Side-chain changes in a minibinder against a MarR-type protein

The target was an HTH marR-type domain-containing protein from the Terrabacteria group.

Target sequence: MPDASPVLPPRSLPSTSSAPVSPDVDVDPAAVVPPAGGWPGDPALGRMVEAFRLLQVRHARLLAHESATRGLNVTDTRFLVHLGATDGHATTPKQAGDQLELSTGAMTSLLDRLERRGLVERRPNPGDRRSILVRSTPAGLAVARGVGDTWAAVFGAAIAPADRTAVASAFEAIGASLDGHHRAVTAR

Starting binder sequence: SERRENLEKLLKHLEKMLEEAEEQKEESDDDDDIEFDQELTIKILNLVEEIDDFDLDIQFVGLNNAIGHDDIDAVISIIESMIDIVRSMLAA

A model of the two together, with the target as the first chain:
Amino acid sequence: MPDASPVLPPRSLPSTSSAPVSPDVDVDPAAVVPPAGGWPGDPALGRMVEAFRLLQVRHARLLAHESATRGLNVTDTRFLVHLGATDGHATTPKQAGDQLELSTGAMTSLLDRLERRGLVERRPNPGDRRSILVRSTPAGLAVARGVGDTWAAVFGAAIAPADRTAVASAFEAIGASLDGHHRAVTAR
Amino acid sequence: SERRENLEKLLKHLEKMLEEAEEQKEESDDDDDIEFDQELTIKILNLVEEIDDFDLDIQFVGLNNAIGHDDIDAVISIIESMIDIVRSMLAA
Repeated sequence: MPDASPVLPPRSLPSTSSAPVSPDVDVDPAAVVPPAGGWPGDPALGRMVEAFRLLQVRHARLLAHESATRGLNVTDTRFLVHLGATDGHATTPKQAGDQLELSTGAMTSLLDRLERRGLVERRPNPGDRRSILVRSTPAGLAVARGVGDTWAAVFGAAIAPADRTAVASAFEAIGASLDGHHRAVTAR
Repeated sequence: SERRENLEKLLKHLEKMLEEAEEQKEESDDDDDIEFDQELTIKILNLVEEIDDFDLDIQFVGLNNAIGHDDIDAVISIIESMIDIVRSMLAA
């Protein structure tokens, strides 16, 4: 079974890790990351952590572009995408706020803003008269689908179909590890 | 140079955004919407991308998060940090 190892093929010919960074124009990509909290015996782990940091920045900048060109802030777009992926394209404000880590006030402001734009609508919750459901309108769904199409295009261009299951599994494993660490530190 | 021009433009836009944030803090409750002009937001975004500085990018991510949480004090603090970074880059 092919291993979906988090280690990508090296960008240069295989070699043992070099210690100091070369000052030459042709920088050796295997140059060692500095050891202040580094991983001297596992340079691939250091490379993964650095790639992840850069990936988060690149993702955030693209999300900001997709939001700004639509006159939305980033949180508006995150909510519309979340709502579009939810069964029935509807949720309660509490469920969405918990999932998106938004305060009650921020959720209220977001919903007011999106409703003024015609992107969501509030309606009575037939299952619980003391709560409301927020539902995506067709315009709100169009935003979610447009953003989703951009992410699909970006991921699809970067990762060949044969590798996508392995990459998805790696992302899920990292996410689970992050959640497990957070639960461990907050259980005290 | 083009990089210096971009830094100077970014500084001006951030200073304008700071003034708008401070006005919103004085005129609004803590939980009120934080809103900025769309054109100003796009100009700042494009310049942050062009400059492509990791520290600016991290602050910009935090700025967008603080706006979405209606956290005006965090918004002001982050804009001030971005201004400091840009001024430091201009002084080098």

Every structure here, and every gain, loss or tie, was computed rather than measured.

1. Asp31Glu was predicted to be binding-neutral. Either acid in this binder loop only grazed target Ser109, so the extra reach found no new partner. The starting binder remained the best design so far.

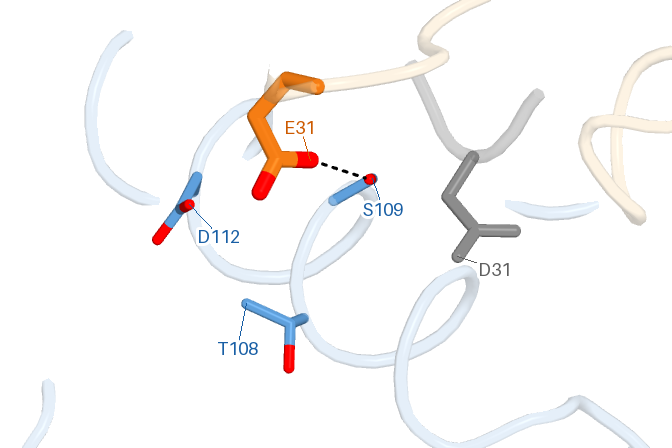
Asp31Glu beside target Thr108, Ser109 and Asp112, with the old side chain gray, the new one orange and target residues blue. Dashes in these pictures mark polar contacts in a single prediction; only those that persist from model to model count as bonds in the text.

2. With Glu35Gln, Leu45Phe and Asp70Tyr in place, the modelled binder fell far behind the best design so far. The changes removed an acid paired with target Arg116, enlarged a leucine resting on target Ala64 and His65, and replaced a hydrogen-bond partner of target Ser109. No reliable pose emerged, and no single change could be blamed.

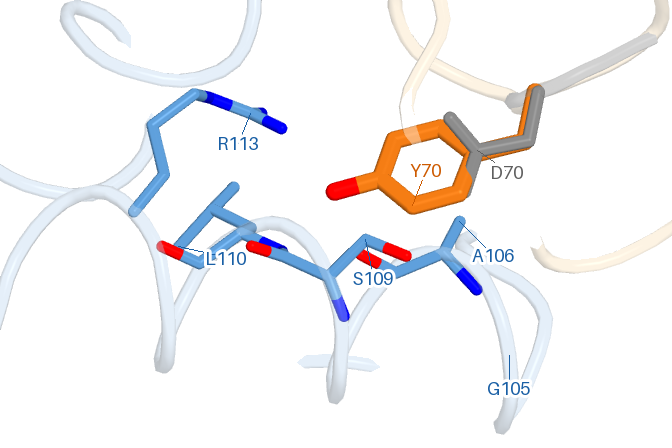
Asp70Tyr overlaid on the earlier pose, near target Ala106, Ser109 and Arg113.

3. Under Glu49Arg, predicted affinity dropped sharply. Glu49, on binder helix 2, had lain against target Arg61. The variant could not be placed with confidence, but a long, positive side chain there would plausibly repel or crowd that arginine.

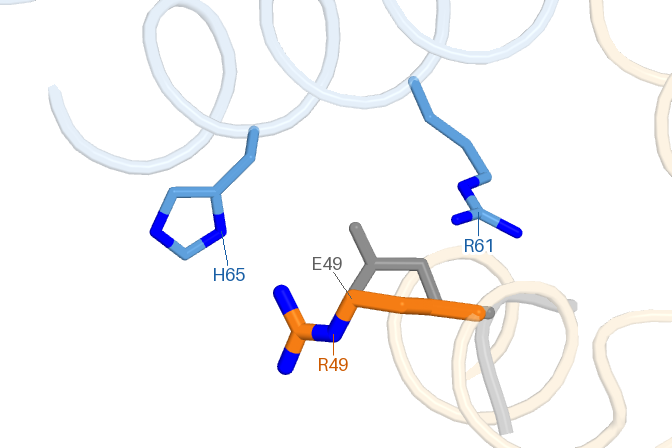
Glu49Arg with target Arg61 and His65.

4. Gly68Glu was a large loss for computed binding. This glycine on binder helix 3 had skimmed target Thr75, Leu102 and Ala106. Glycine lets surfaces approach closely, so there may have been no room for glutamate, although the new pose was uncertain.

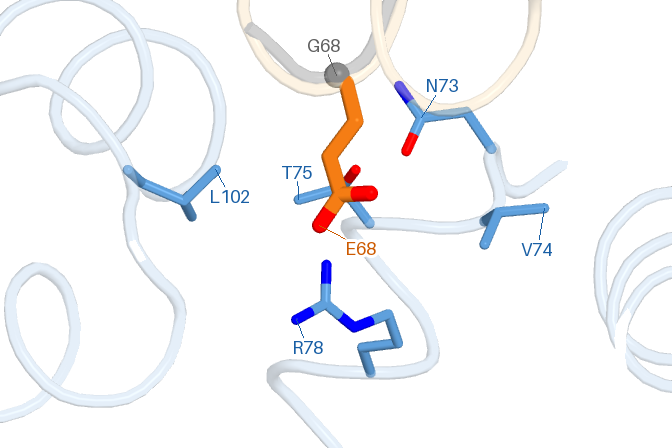
Gly68Glu overlaid on the earlier pose, near target Thr75, Arg78 and Leu102.

5. With Ile42Phe, Asn46Thr, Glu49Asp and Asp70Glu, the binder was predicted to underperform the best design so far. The original residues had met target Ala68, His65 (only lightly), Arg61 and Ser109, respectively. Charge was conserved, which suggested a problem of shape or reach, but there was no dependable pose to locate it.

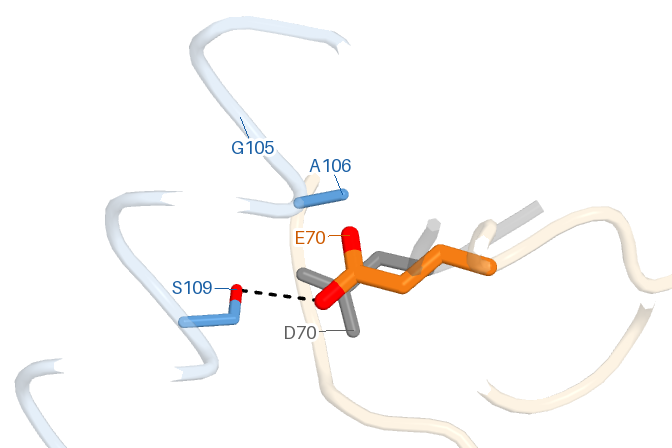
Asp70Glu with target Gly105, Ala106 and Ser109.

6. Under Ile42Val, Asn46Leu, Asp52Asn and Asp57Asn, modelled affinity fell steeply, and the pose was unresolved. Binder Asp52 and Asp57 had both formed salt bridges with target Arg61, which neutral amides cannot do. That was a likely cause, though the changes facing target Ala68 and His65 could also have contributed.

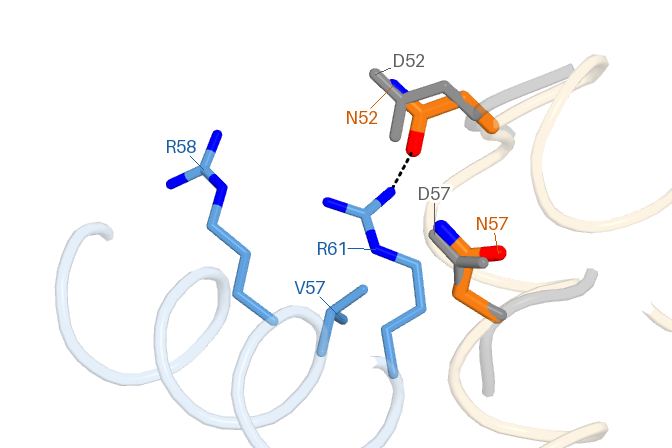
Asp57Asn and Asp52Asn with target Val57, Arg58 and Arg61.

7. Asp52Glu alone was a heavy loss for predicted binding and gave no trustworthy pose. The binder loop kept its charge and gained just one methylene, so its salt bridge to target Arg61 seemed to depend on aspartate's shorter reach.

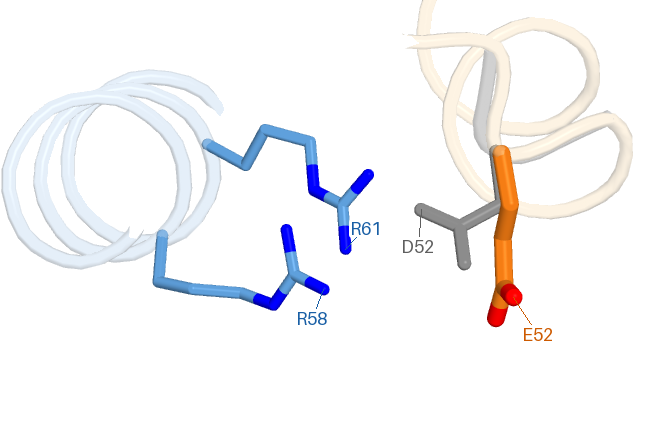
Asp52Glu overlaid on the earlier pose, beside target Arg58 and Arg61.

8. With Val61Ile in place, the binder was predicted to outbind the starting design. Both residues, on binder helix 3, sat against target Ala60. Isoleucine's extra carbon probably filled the space beside that small side chain more fully. This variant became the best design so far.

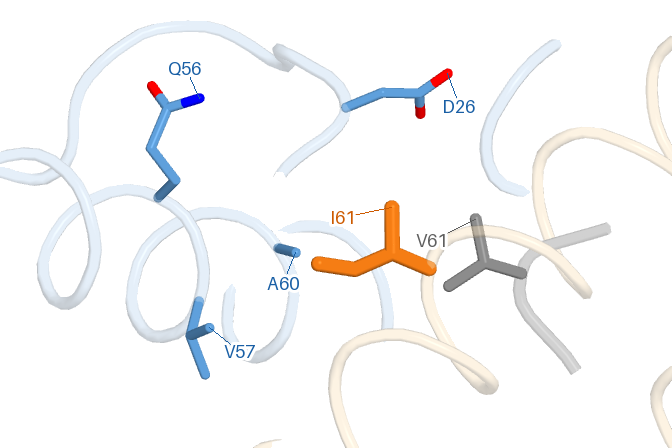
Val61Ile with target Gln56, Val57 and Ala60.

9. Under Asp33Asn, computed affinity held steady. The binder loop traded salt bridges with target Arg113 and Arg116 for a hydrogen bond to Arg113. Elsewhere, binder Glu49 gained a hydrogen bond to target His65, while binder Asp70 came away from target Ala106. The loop's charge at this position looked dispensable, but the change was not kept.

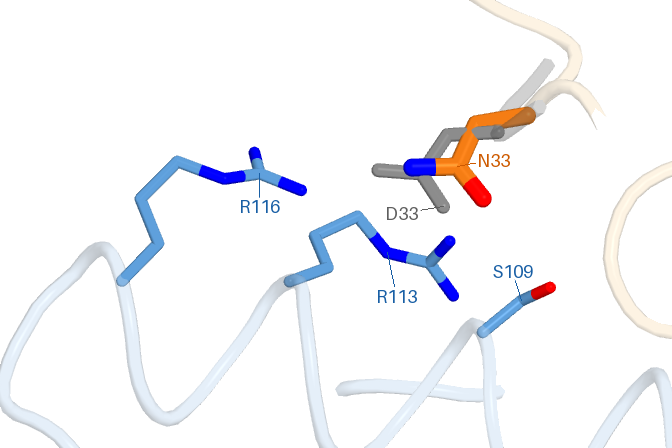
Asp33Asn with target Ser109, Arg113 and Arg116.

10. Asp52Glu, now on top of Val61Ile, was again a loss for predicted binding. This time the model showed the salt bridge to target Arg61 reduced to a glancing contact. Binder Asp70 also left target Ala106, but the previous variant had tolerated that, making the broken bridge the likelier cause.

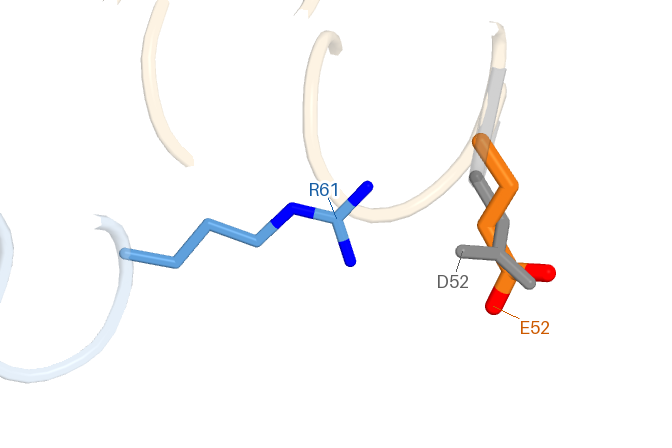
Asp52Glu with target Arg61.

11. With Glu35Arg, the modelled binder appeared to match the best design so far, which stayed unchanged. Binder Glu35 had initially bridged to target Arg116, but by now it only brushed that residue and target Arg113. The new arginine made no lasting contact, so the charge reversal probably had little to disturb.

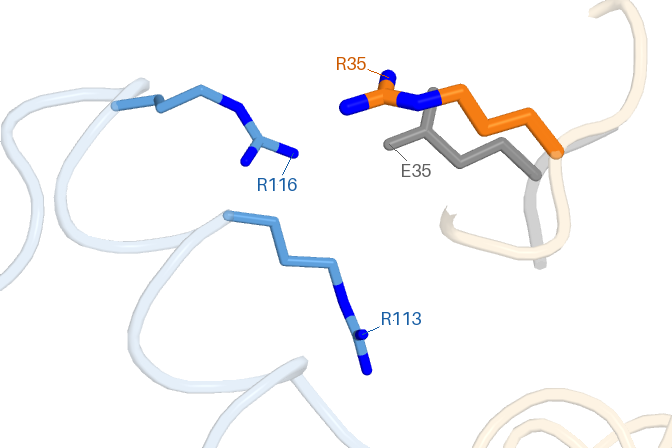
Glu35Arg with target Arg113 and Arg116.

12. Under Asp31Tyr, expected affinity stayed level. A faint contact with target Ser109 became a hydrogen bond from the binder's backbone, which needs no particular side chain. As with glutamate earlier, this position seemed permissive, and aspartate was retained.

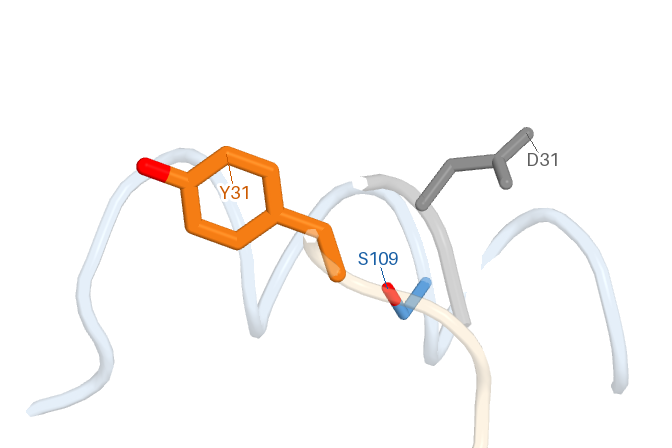
Asp31Tyr with target Ser109.

13. Asp32Ser, Glu49Tyr and Phe54Trp together were a large loss for computed binding. Binder residue 32 had no stable target contact in either form. Binder Tyr49 lay against target Arg61 and His65 and hydrogen-bonded to the Arg61 backbone, while binder Trp54 added target Arg53 to the existing contacts with target Leu54 and Val57. These richer contacts did not explain the loss.

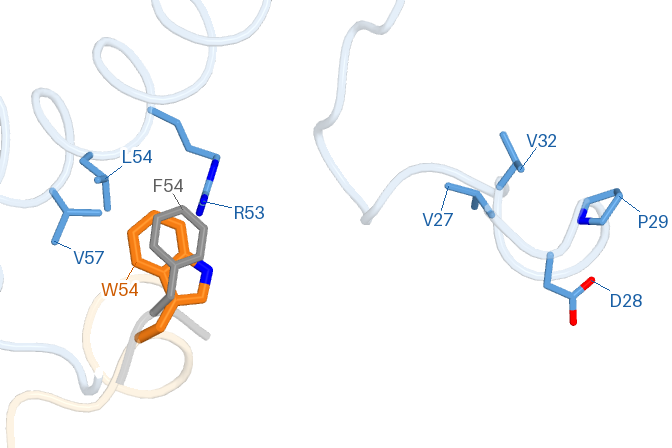
Phe54Trp with target Arg53, Leu54 and Val57.

14. With Phe54Tyr in place, the binder was predicted to outbind the best design so far. The ring, on binder helix 3, stayed on target Val57 but exchanged target Leu54 for Arg53. A hydroxyl-bearing ring may suit a patch that is partly greasy and partly charged. The change was carried forward with Val61Ile.

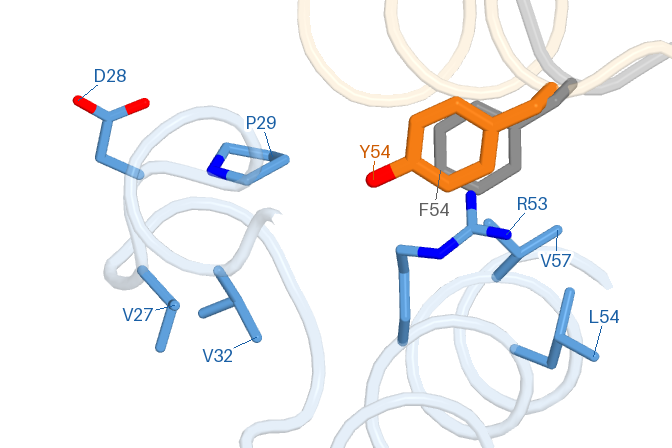
Phe54Tyr with target Arg53, Leu54 and Val57.

15. Under Val48Leu, Glu49Ala and Asn65Gln, modelled affinity went up. Binder residue 48 remained at the fringe of target Arg61, Ala49 touched that arginine less than glutamate had, and Gln65 picked up a faint contact with target Leu8. Nearby, binder Asp57 settled against target Arg61 and binder Ile58 against target Val57. The benefit may therefore have come indirectly, from a better seated helix 3. All three changes were kept, though none could be credited alone.

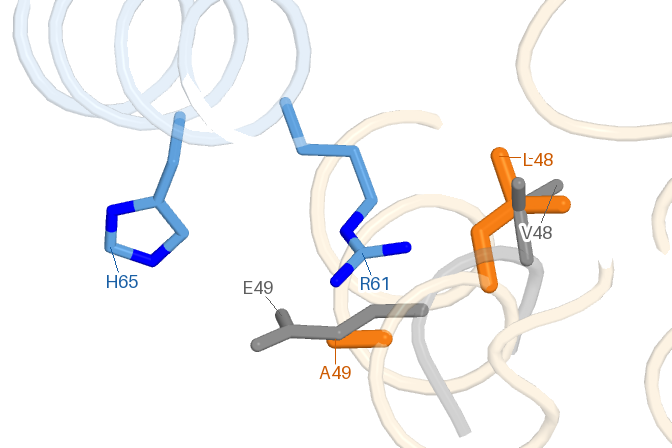
Glu49Ala and Val48Leu with target Arg61 and His65.

16. Tyr54Asn was a severe loss for predicted binding. Tyrosine had covered target Arg53 and Val57, whereas asparagine scarcely reached Arg53, and binder Ile58 also lost its hold on target Val57. A small polar group evidently could not replace the ring's broad surface.

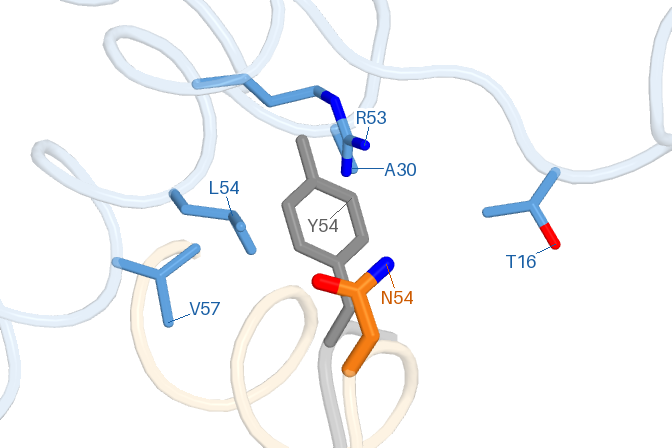
Tyr54Asn with target Arg53, Leu54 and Val57.

17. With Asp31Ser, Leu45Ala and Asp57Asn, the binder was computed to fall well short of the best design so far. Binder residue 31 still just grazed target Ser109. Binder Ala45 gave up most of leucine's contact with target Ala64 and His65, and Asn57 stayed on target Val57 but lost both packing and a salt bridge with target Arg61. Given the tolerance at position 31, the other two changes were the stronger suspects.

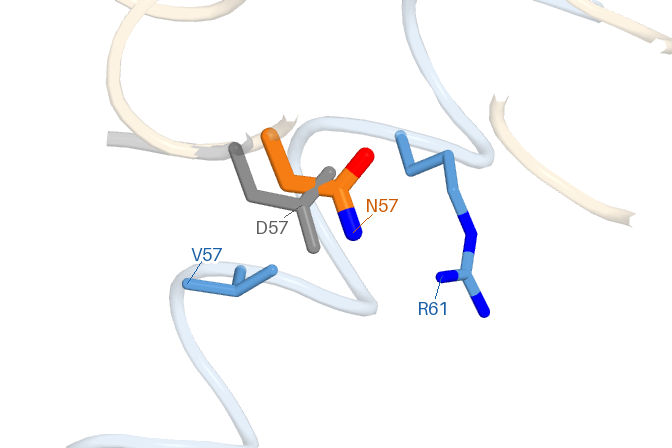
Asp57Asn with target Val57 and Arg61.

18. Under Gln38His, Leu45Val, Asn64Gln and His69Asn, predicted affinity rose. Binder Gln38 had hydrogen-bonded to the target backbone at Ala68 and Thr69; histidine instead nestled against target Ala68, Gly71 and Leu72 and bonded to the Gly71 backbone. Binder Val45 kept target His65 and swapped Ala64 for Arg61, while binder Gln64 stayed on target Val74. Binder Asn69 remained against target Leu102, trading a hydrogen bond to the backbone of target Glu101 for bonds to the backbone and side chain of target Ser103. Elsewhere, binder Asp33, Thr41 and Ala49 engaged target Ser109, Ala68 and Arg61, respectively, and binder Ile67 left target Asn73. A closer fit to the target's loops may explain the gain, but no change was isolated, and all four were kept.

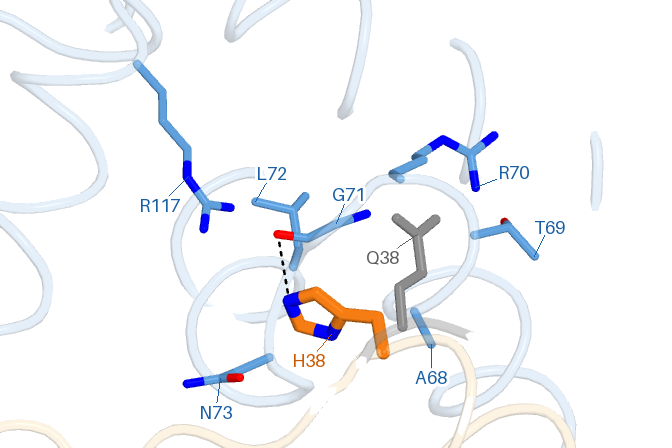
Gln38His with target Ala68, Thr69, Gly71 and Leu72.

That last variant was the best overall, with a confidently modelled interface and far better predicted binding than the start. It carried Gln38His, Leu45Val, Val48Leu, Glu49Ala, Phe54Tyr, Val61Ile, Asn64Gln, Asn65Gln and His69Asn.

Final binder sequence: SERRENLEKLLKHLEKMLEEAEEQKEESDDDDDIEFDHELTIKIVNLLAEIDDYDLDIQFIGLQQAIGNDDIDAVISIIESMIDIVRSMLAA

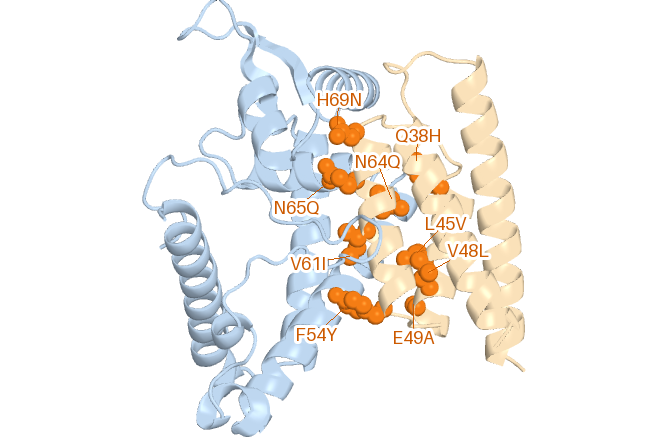
The final complex, with the target pale blue, the binder pale orange and side chains that differ from the start as orange spheres.

The predictions favored a binder that surrounded target Arg61 with short acids and covered the neighboring helix face with nonpolar surface. On the binder, that meant aspartate at 52, which finally bridged to target Arg58 as well, and probably at 57. It also meant tyrosine at 54 against target Arg53 and Val57, and isoleucine at 61 against target Val57 and Ala60, the two gains traced to single changes. Binder Thr41, Ile42, Val45, Ile58 and Phe60 completed the packing, and alanine sufficed at 49.

Around the target's loops and adjoining helices, the favored design used hydrogen-bonding side chains: binder His38 to target Gly71, Gln65 to target Arg78 and the backbone of Leu100 and Glu101, Asn69 to target Ser103, and Asp70 to target Ser109. These positions were only ever changed in groups, so their individual worth was less certain. Binder positions 31, 33 and 35 tolerated the single changes tried without benefiting. The predictions argued against arginine at 49, glutamate at 52 or 68, and replacing the ring at 54 with asparagine, and more tentatively against neutralizing the aspartates that held target Arg61.